Designing a small binder for an ArsR/SmtB family transcription factor

The target is an ArsR/SmtB family transcription factor from Anaerolinea.

Target sequence: MELNLSSTRDIADLARFLQMIGNPLRLEILFCLLEQPCCVCELSSKLNHRQPCISQHLMRLRQAGLVNAKREGWKKYYFIPSPGVKKYLLCLQENWQGGLFNFLEHEKNA

Starting binder: SAHARRVARLLIQYVDENPMPESDADADEDEVERPGGNSPAGRAARRARNRRITLFLILVFVEPLERAQ

This is the structural model for those sequences.
């Protein structure tokens, strides 16, 4: 993701993206999808949240253009379509293992 | 850097002027079984938490991207 923030639209798009991932559950969903496409049942199991809750967050991520879905047999699999979003999430994940992870874990319990 | 600080300021200003809709907190409904619950106070606490996380991401996002990996 190359950051070209010379316009008001670029700032708005980036801010909306950051607001979407500024939810701990949505961020965890995105990290799971960064590793591999997942269906709602897999995310529900991995994250210990009920399927209706996971599905509603996926709907919001899809409406924001951050995830898409593809039907494979009986299941709908979600994935991150944008290479730029993936690159940013990988960068964030790298910083996660240090102070960022401790900060986010503190905020989840507060 | 001066550029990173300017970008962060603009992002913070946008977030303050354009908060997430209240319906966003409804998506966390199964968190009723967790600290905060689904009460009005619990939803407000989750909105405040999410705002703090967003602001933190703004601060950490701009500097790493400016420096490249």

Every structure and binding effect described here is a computational prediction rather than a laboratory measurement.

Step 1. For the binder variant Asp24Asn, predicted affinity is similar to that of the running best, our starting design. The aspartate, in the second helix, forms salt bridges with target Arg26 and Arg60. The neutral asparagine only grazes target Gln56, and the binder shifts. Those bridges seem dispensable here, perhaps because new contacts compensate. We keep the starting design.

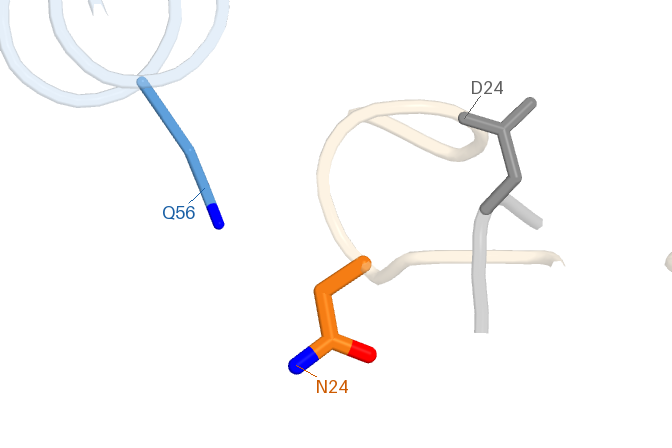
Asp24Asn near target Gln56, with the old binder laid onto the new pose, the old side chain gray, the new one orange and target residues blue. Throughout, dashed lines are the polar contacts of just the one model drawn; the text follows the consensus of the predictions, so the two can differ.

Step 2. With Leu11Lys, Ala27Thr and Arg34Pro, the predicted interaction loses a great deal of strength against the running best. The variant cannot be placed reliably, so we have only the old contacts. Binder Leu11, in the first helix, lies against target Ile11, Leu14 and Ala15, a greasy patch that would suit lysine poorly. That is a plausible cause, though the other substitutions may contribute.

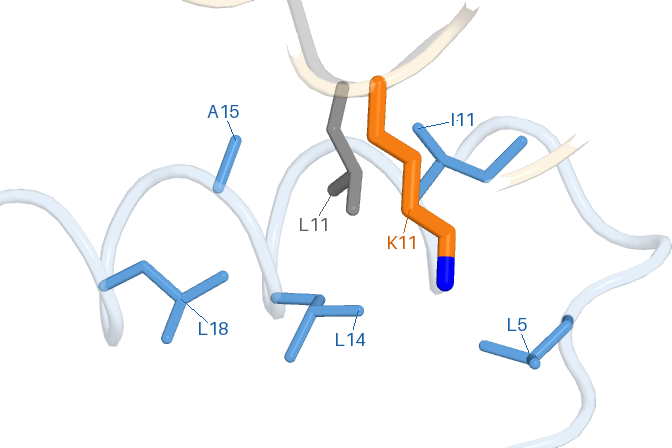
Leu11Lys with target Leu5, Ile11, Leu14, Ala15 and Leu18.

Step 3. From what the model says, Asn50Asp, Ile53Arg and Phe56Leu together likely diminish binding. All sit in the binder's fourth helix. Position 50 lets go of target Asn23. Arginine at 53 gains a hydrogen bond to the backbone of target Leu104 but gives up Gly22 and Glu107, and leucine at 56 keeps target Phe103 but loses Leu100. The new bond apparently cannot repay the lost packing.

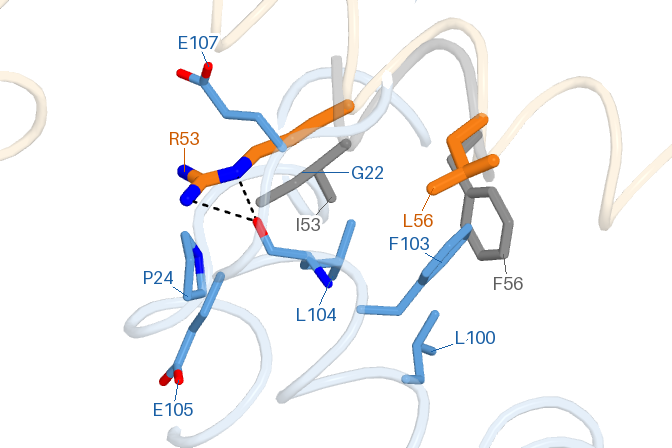
Ile53Arg and Phe56Leu with target Gly22, Pro24, Leu100, Phe103, Leu104 and Glu107.

Step 4. Should Ile58Asp be made, recognition of the target is expected to deteriorate sharply. This fourth-helix isoleucine only brushes target Leu18, yet without it no dependable pose emerges. So light a contact hardly explains the loss. The aspartate may put a charge in nonpolar surroundings, or unsettle the binder's own helix.

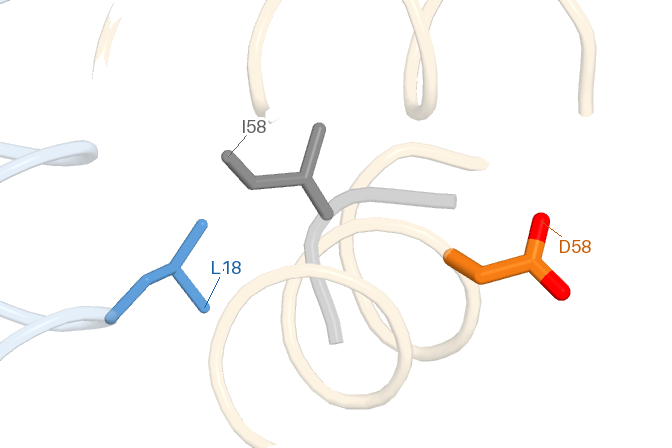
Ile58Asp near target Leu18, with the variant laid onto the earlier design's pose.

Step 5. Now we make Arg52Lys, Leu57Pro and Phe61Leu, and the binder's predicted hold is far looser. The pose shifts, and position 52 loses its salt bridge to target Glu107. Position 57 trades target Ile21 for Leu18, while leucine at 61 still reaches target Leu14 and Tyr88. The proline is the natural suspect: it lacks the backbone hydrogen that the middle of a helix needs.

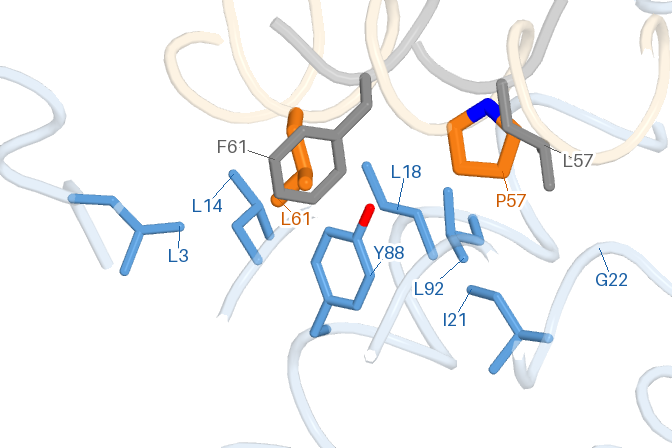
Leu57Pro and Phe61Leu with target Leu14, Leu18, Ile21, Tyr88 and Leu92.

Step 6. The variant with Leu11Gly, Phe61Arg and Pro64Lys has much lower predicted affinity than the running best, and its placement is uncertain. Glycine removes the side chain that covered target Ile11, Leu14 and Ala15. Arginine brings charge where a ring rested on target Leu14 and Tyr88. Either could be costly, and we cannot separate them from the lysine.

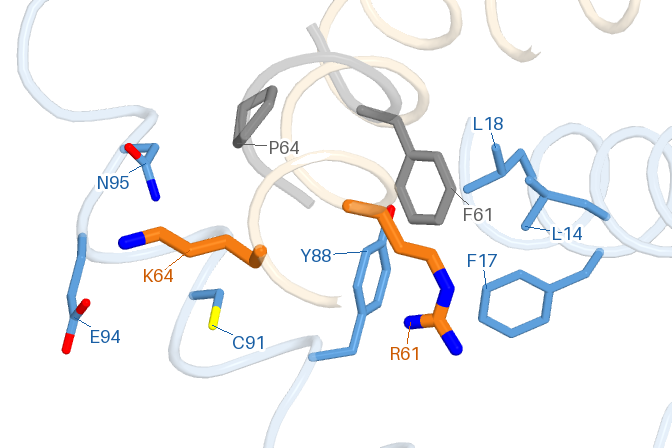
Phe61Arg and Pro64Lys with target Leu14, Tyr88, Cys91 and Asn95.

Step 7. With Pro64Met, the modelled interaction gains strength over the running best. The proline, late in the fourth helix, scarcely reaches target Cys91 and Asn95, whereas methionine settles against Tyr88 and Cys91. As the pose adjusts, binder Phe56 picks up target Leu92 and Leu104, and binder Leu57 picks up target Leu18, though the second helix loses some contacts. A longer nonpolar side chain and a more regular helix probably both help. This becomes the running best.

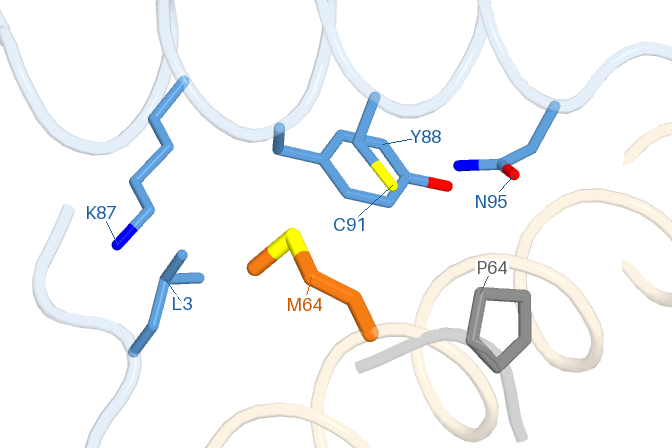
Pro64Met with target Lys87, Tyr88, Cys91 and Asn95.

Step 8. The model suggests that Ser23Asp, Asp26Ala and Gly42Ala likely have no real effect on binding. Position 23 skims target Arg60 before and after, and the other positions make no lasting contact in either form. That distance from the target probably explains the tolerance. We leave these substitutions behind.

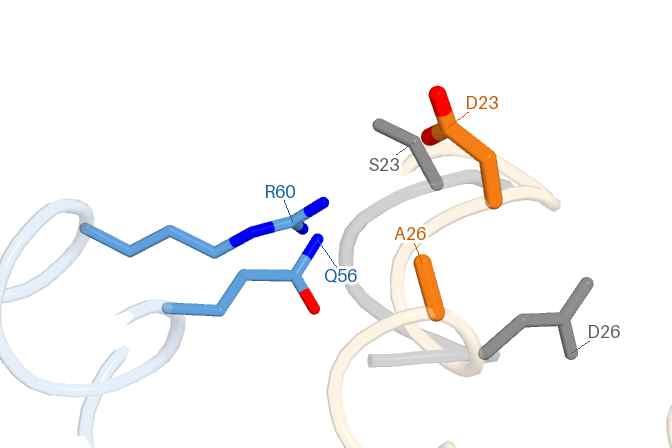
Ser23Asp and Asp26Ala with target Gln56 and Arg60.

Step 9. Should Ala27Leu, Glu29Gln and Leu59Glu be made, recognition is predicted to improve. In the running best, binder Ala27 sits loosely at the interface. Leucine there nestles against target Gln56, His57 and Arg60, with a backbone hydrogen bond to His57, and binder Asp28 gains hydrogen bonds to target Asn23 and His57. Even polar residues offer carbon surfaces for a leucine to cover. Position 29 remains marginal and 59 stays clear of the target, so the leucine is the likeliest contributor, although it is not tested alone. All three go into the new running best.

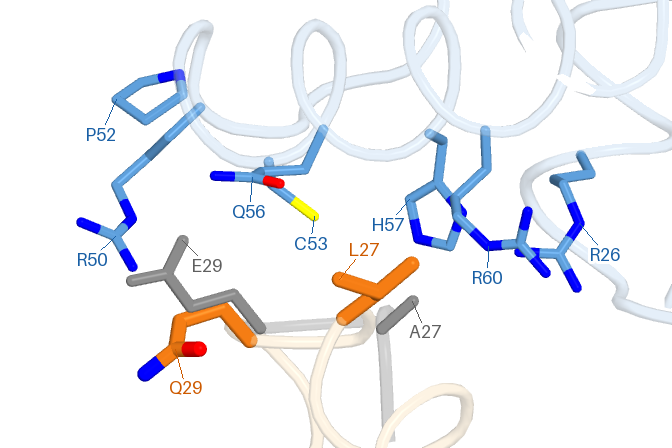
Ala27Leu and Glu29Gln with target Arg50, Cys53, Gln56, His57 and Arg60.

Step 10. The substitution is Phe56Tyr, and the computed hold is neither tighter nor looser. Phenylalanine lies against target Leu92, Asn95 and Phe103; tyrosine instead hydrogen-bonds to the backbone of Asn95. This looks like an even exchange of packing for a polar contact, and the running best stands.

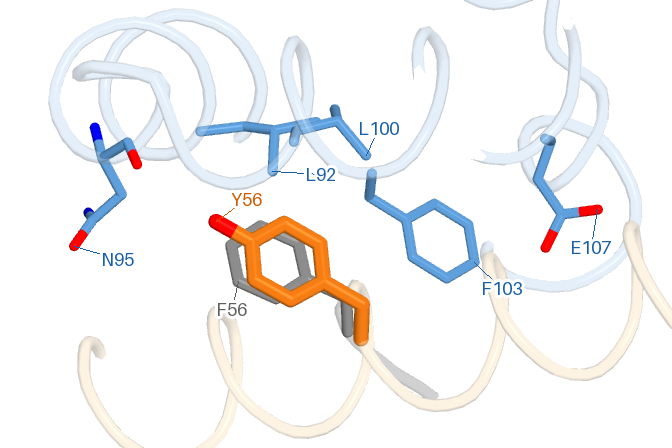
Phe56Tyr with target Leu92, Asn95 and Phe103.

Step 11. For Tyr14Phe, Thr54Ser and Phe61Met together, predicted affinity is lower than for the running best. Position 14 keeps its packing but, without the hydroxyl, loses a hydrogen bond to target Arg16. Serine at 54, a methyl group short of threonine, only grazes target Leu18 and Gln19. Methionine at 61 no longer reaches target Leu3 and Leu5. These small losses may add up.

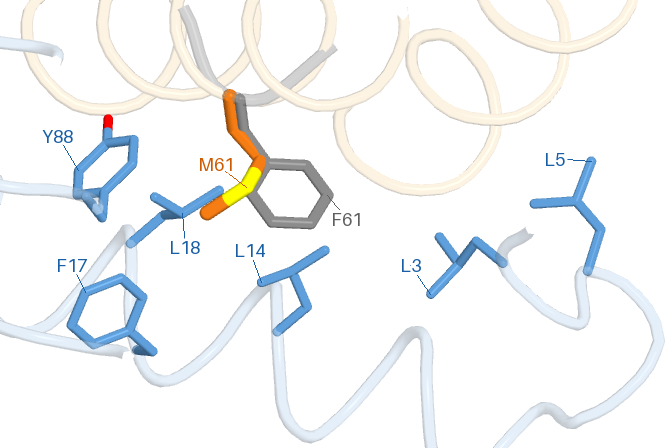
Phe61Met with target Leu3, Leu5, Leu14 and Tyr88.

Step 12. With Asn18Ser, Leu57Ala and Val60Tyr, the predicted interaction loses strength against the running best. Loop position 18 keeps its backbone hydrogen bond to target Gln19. Alanine at 57 still touches target Ile21 but falls short of Leu18 and Leu92, and tyrosine at 60 loses target Cys91. Hydrogen bonds from binder Leu27 and Asp28 also disappear. An underfilled hydrophobic site at 57 is a reasonable, if unproven, explanation.

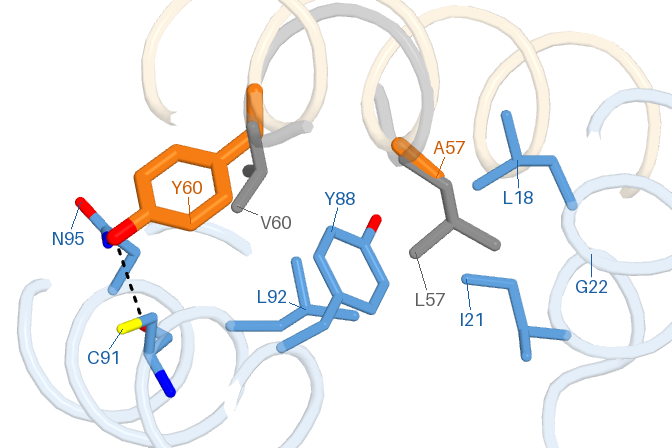
Leu57Ala and Val60Tyr with target Leu18, Ile21, Cys91, Leu92 and Asn95.

Step 13. According to the model, Arg52Ala, Phe56Tyr and Phe61Leu likely leave binding as it is. The salt bridge to target Glu107 goes, tyrosine rests on target Leu92 and Leu100, and leucine at 61 retains target Leu14 and Tyr88 while losing Leu3 and Leu5. The bridge and the full reach of Phe61 thus appear optional, which strengthens our suspicion of the proline in step 5. The running best is unchanged.

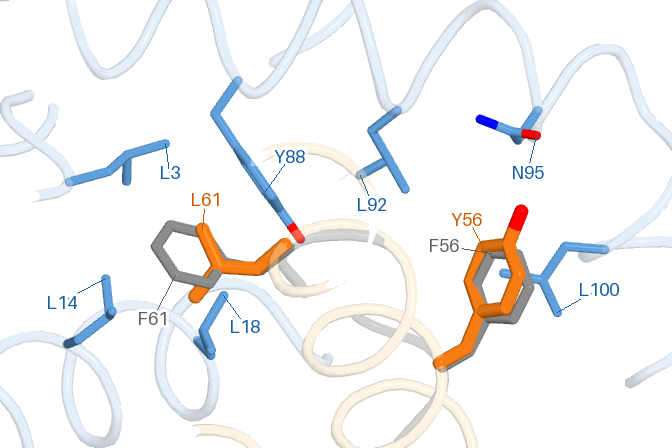
Phe56Tyr and Phe61Leu with target Leu3, Leu14, Tyr88, Leu92 and Leu100.

Step 14. Should Phe56Trp be made, recognition is expected to continue essentially unaltered. The larger ring keeps target Leu92, Asn95 and Phe103 and adds Trp96. This site seems roomy enough for different aromatic rings, but the extra contact brings no clear gain, so we keep phenylalanine.

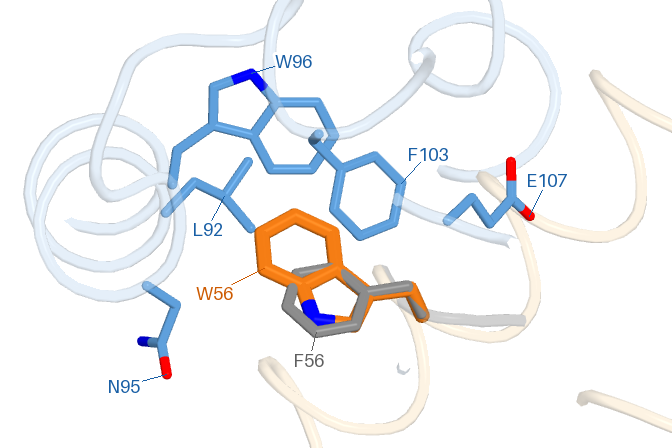
Phe56Trp with target Leu92, Asn95, Trp96 and Phe103.

Step 15. We make Arg67Asn, and the predicted hold is about as tight as before. Arginine, near the binder's end, pairs with target Glu94, while asparagine finds no steady partner. A salt bridge at the edge of an interface competes with water, which may be why it counts for little. We stay with the running best.

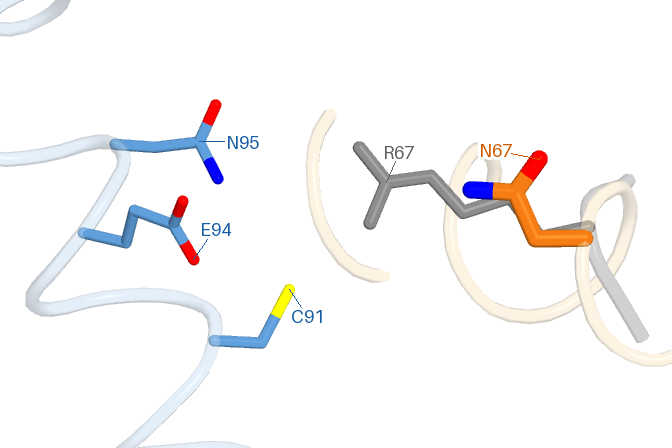
Arg67Asn with target Cys91, Glu94 and Asn95.

Step 16. The variant with Pro19Tyr, Arg52Thr and Phe56Ile has far lower predicted affinity than the running best. Isoleucine at 56 abandons target Leu92, Asn95 and Phe103 for Trp96. Position 19 remains peripheral, but its binder neighbours Asn18 and Met20 lose target Gln19. The Glu107 bridge goes too, though step 13 managed without it. The missing ring or a reshaped loop is therefore more likely responsible.

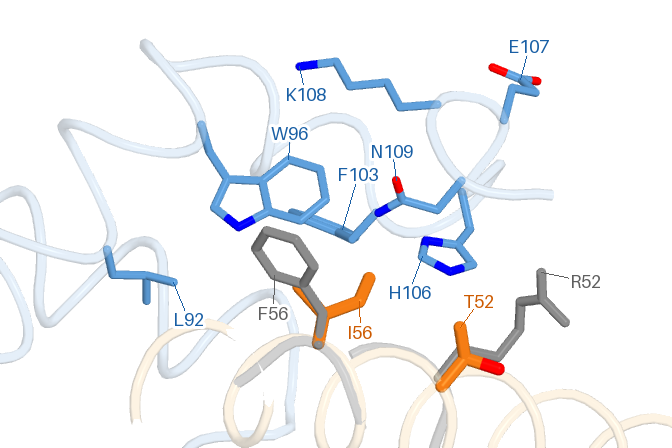
Phe56Ile and Arg52Thr with target Leu92, Trp96, Phe103 and Glu107.

Step 17. With Leu27Asn, Asp30Glu and Ile53Val, the modelled interaction is weaker than that of the running best. Asparagine at 27 gives up target Gln56, His57 and Arg60, and the shorter valine at 53 loses target Leu104. Glutamate at 30, in the third helix, adds contacts with target Arg50 and Cys53, apparently too little to compensate. This fits our reading of step 9.

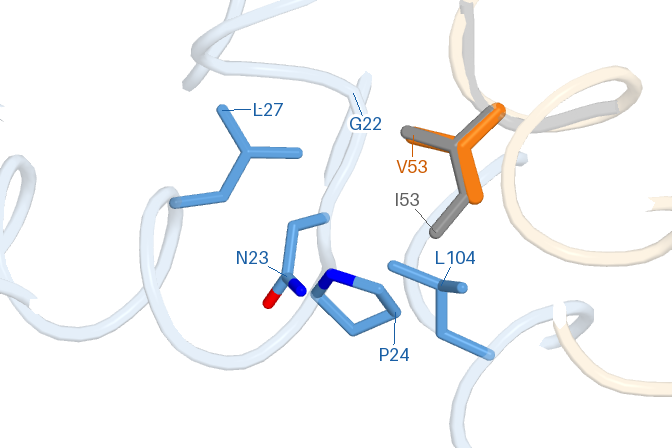
Ile53Val with target Gly22, Pro24 and Leu104.

Step 18. From what the model says, Thr54Val likely has no appreciable effect on binding. Threonine rests on target Leu18 and Gln19; valine touches them, and Gly22, more lightly. The side chains are similarly branched, so shape may matter more here than the hydroxyl. We retain threonine.

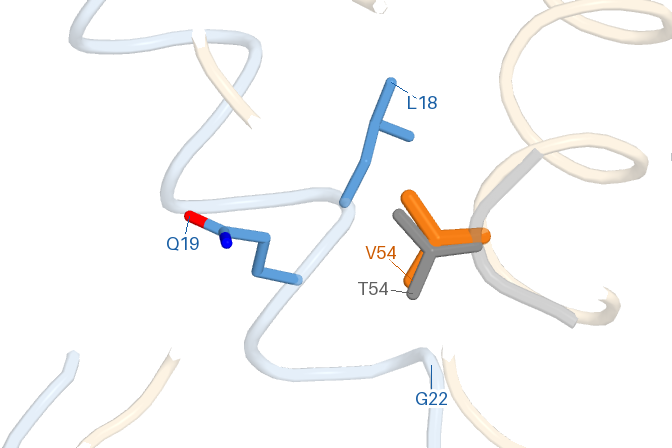
Thr54Val with target Leu18, Gln19 and Gly22.

Step 19. Should Leu57Ile, Ile58Val and Glu63Phe be made, recognition is predicted to deteriorate greatly. Isoleucine at 57 keeps target Leu18, Ile21 and Leu92, position 58 still brushes Leu18, and 63 loses only a faint touch on target Asn95. The contacts do not explain so large a drop. Branching close to the backbone at 57 might disturb the helix or its fit, but that is conjecture.

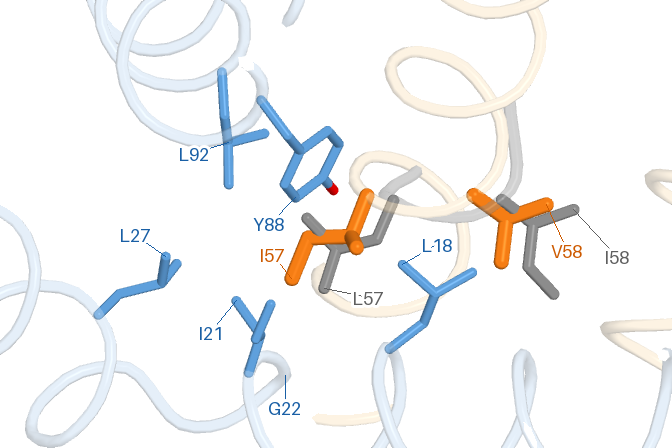
Leu57Ile and Ile58Val with target Leu18, Ile21, Tyr88 and Leu92.

The overall best is the design from step 9, carrying Ala27Leu, Glu29Gln, Leu59Glu and Pro64Met. It is predicted to bind far better than the starting design, and its interface is modelled with confidence.

Final binder: SAHARRVARLLIQYVDENPMPESDADLDQDEVERPGGNSPAGRAARRARNRRITLFLIEVFVEMLERAQ

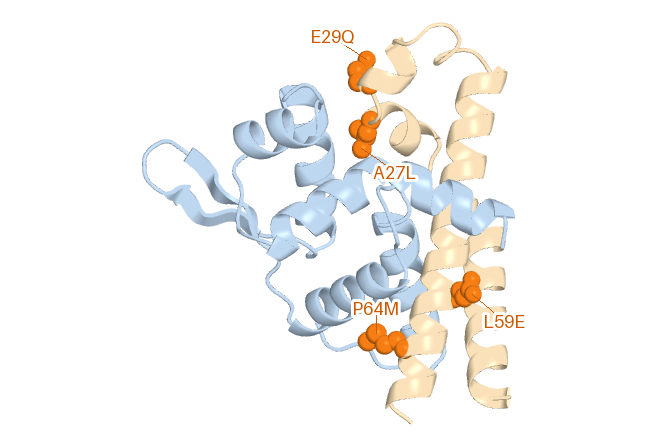
The final complex, with the target pale blue, the binder pale orange and side chains that differ from the start as orange spheres.

So what does this target want? The predictions favor nonpolar coverage by the binder's first and fourth helices. That means leucine at 11 against target Ile11, Leu14 and Ala15, isoleucine at 53 against Gly22, Pro24 and Leu104, and leucine at 57 against Leu18, Ile21 and Leu92. They favor an aromatic ring at binder position 56, phenylalanine or leucine at 61, and methionine at 64 against target Tyr88 and Cys91. Threonine or valine serves at 54.

On the more polar side, they favor leucine at binder position 27 over target Gln56, His57 and Arg60, and keeping the hydrogen bonds from binder Tyr14 and Asp28, though this evidence comes from combined substitutions. The salt bridges from binder positions 24, 52 and 67 each appear expendable.

The predictions argue against aspartate at binder position 58 and, less directly, against charge at 11, 53 or 61, proline within the fourth helix, and smaller side chains at 11, 53, 56 or 57. Above all, they favor a well-formed helix whose nonpolar side chains fit the target closely.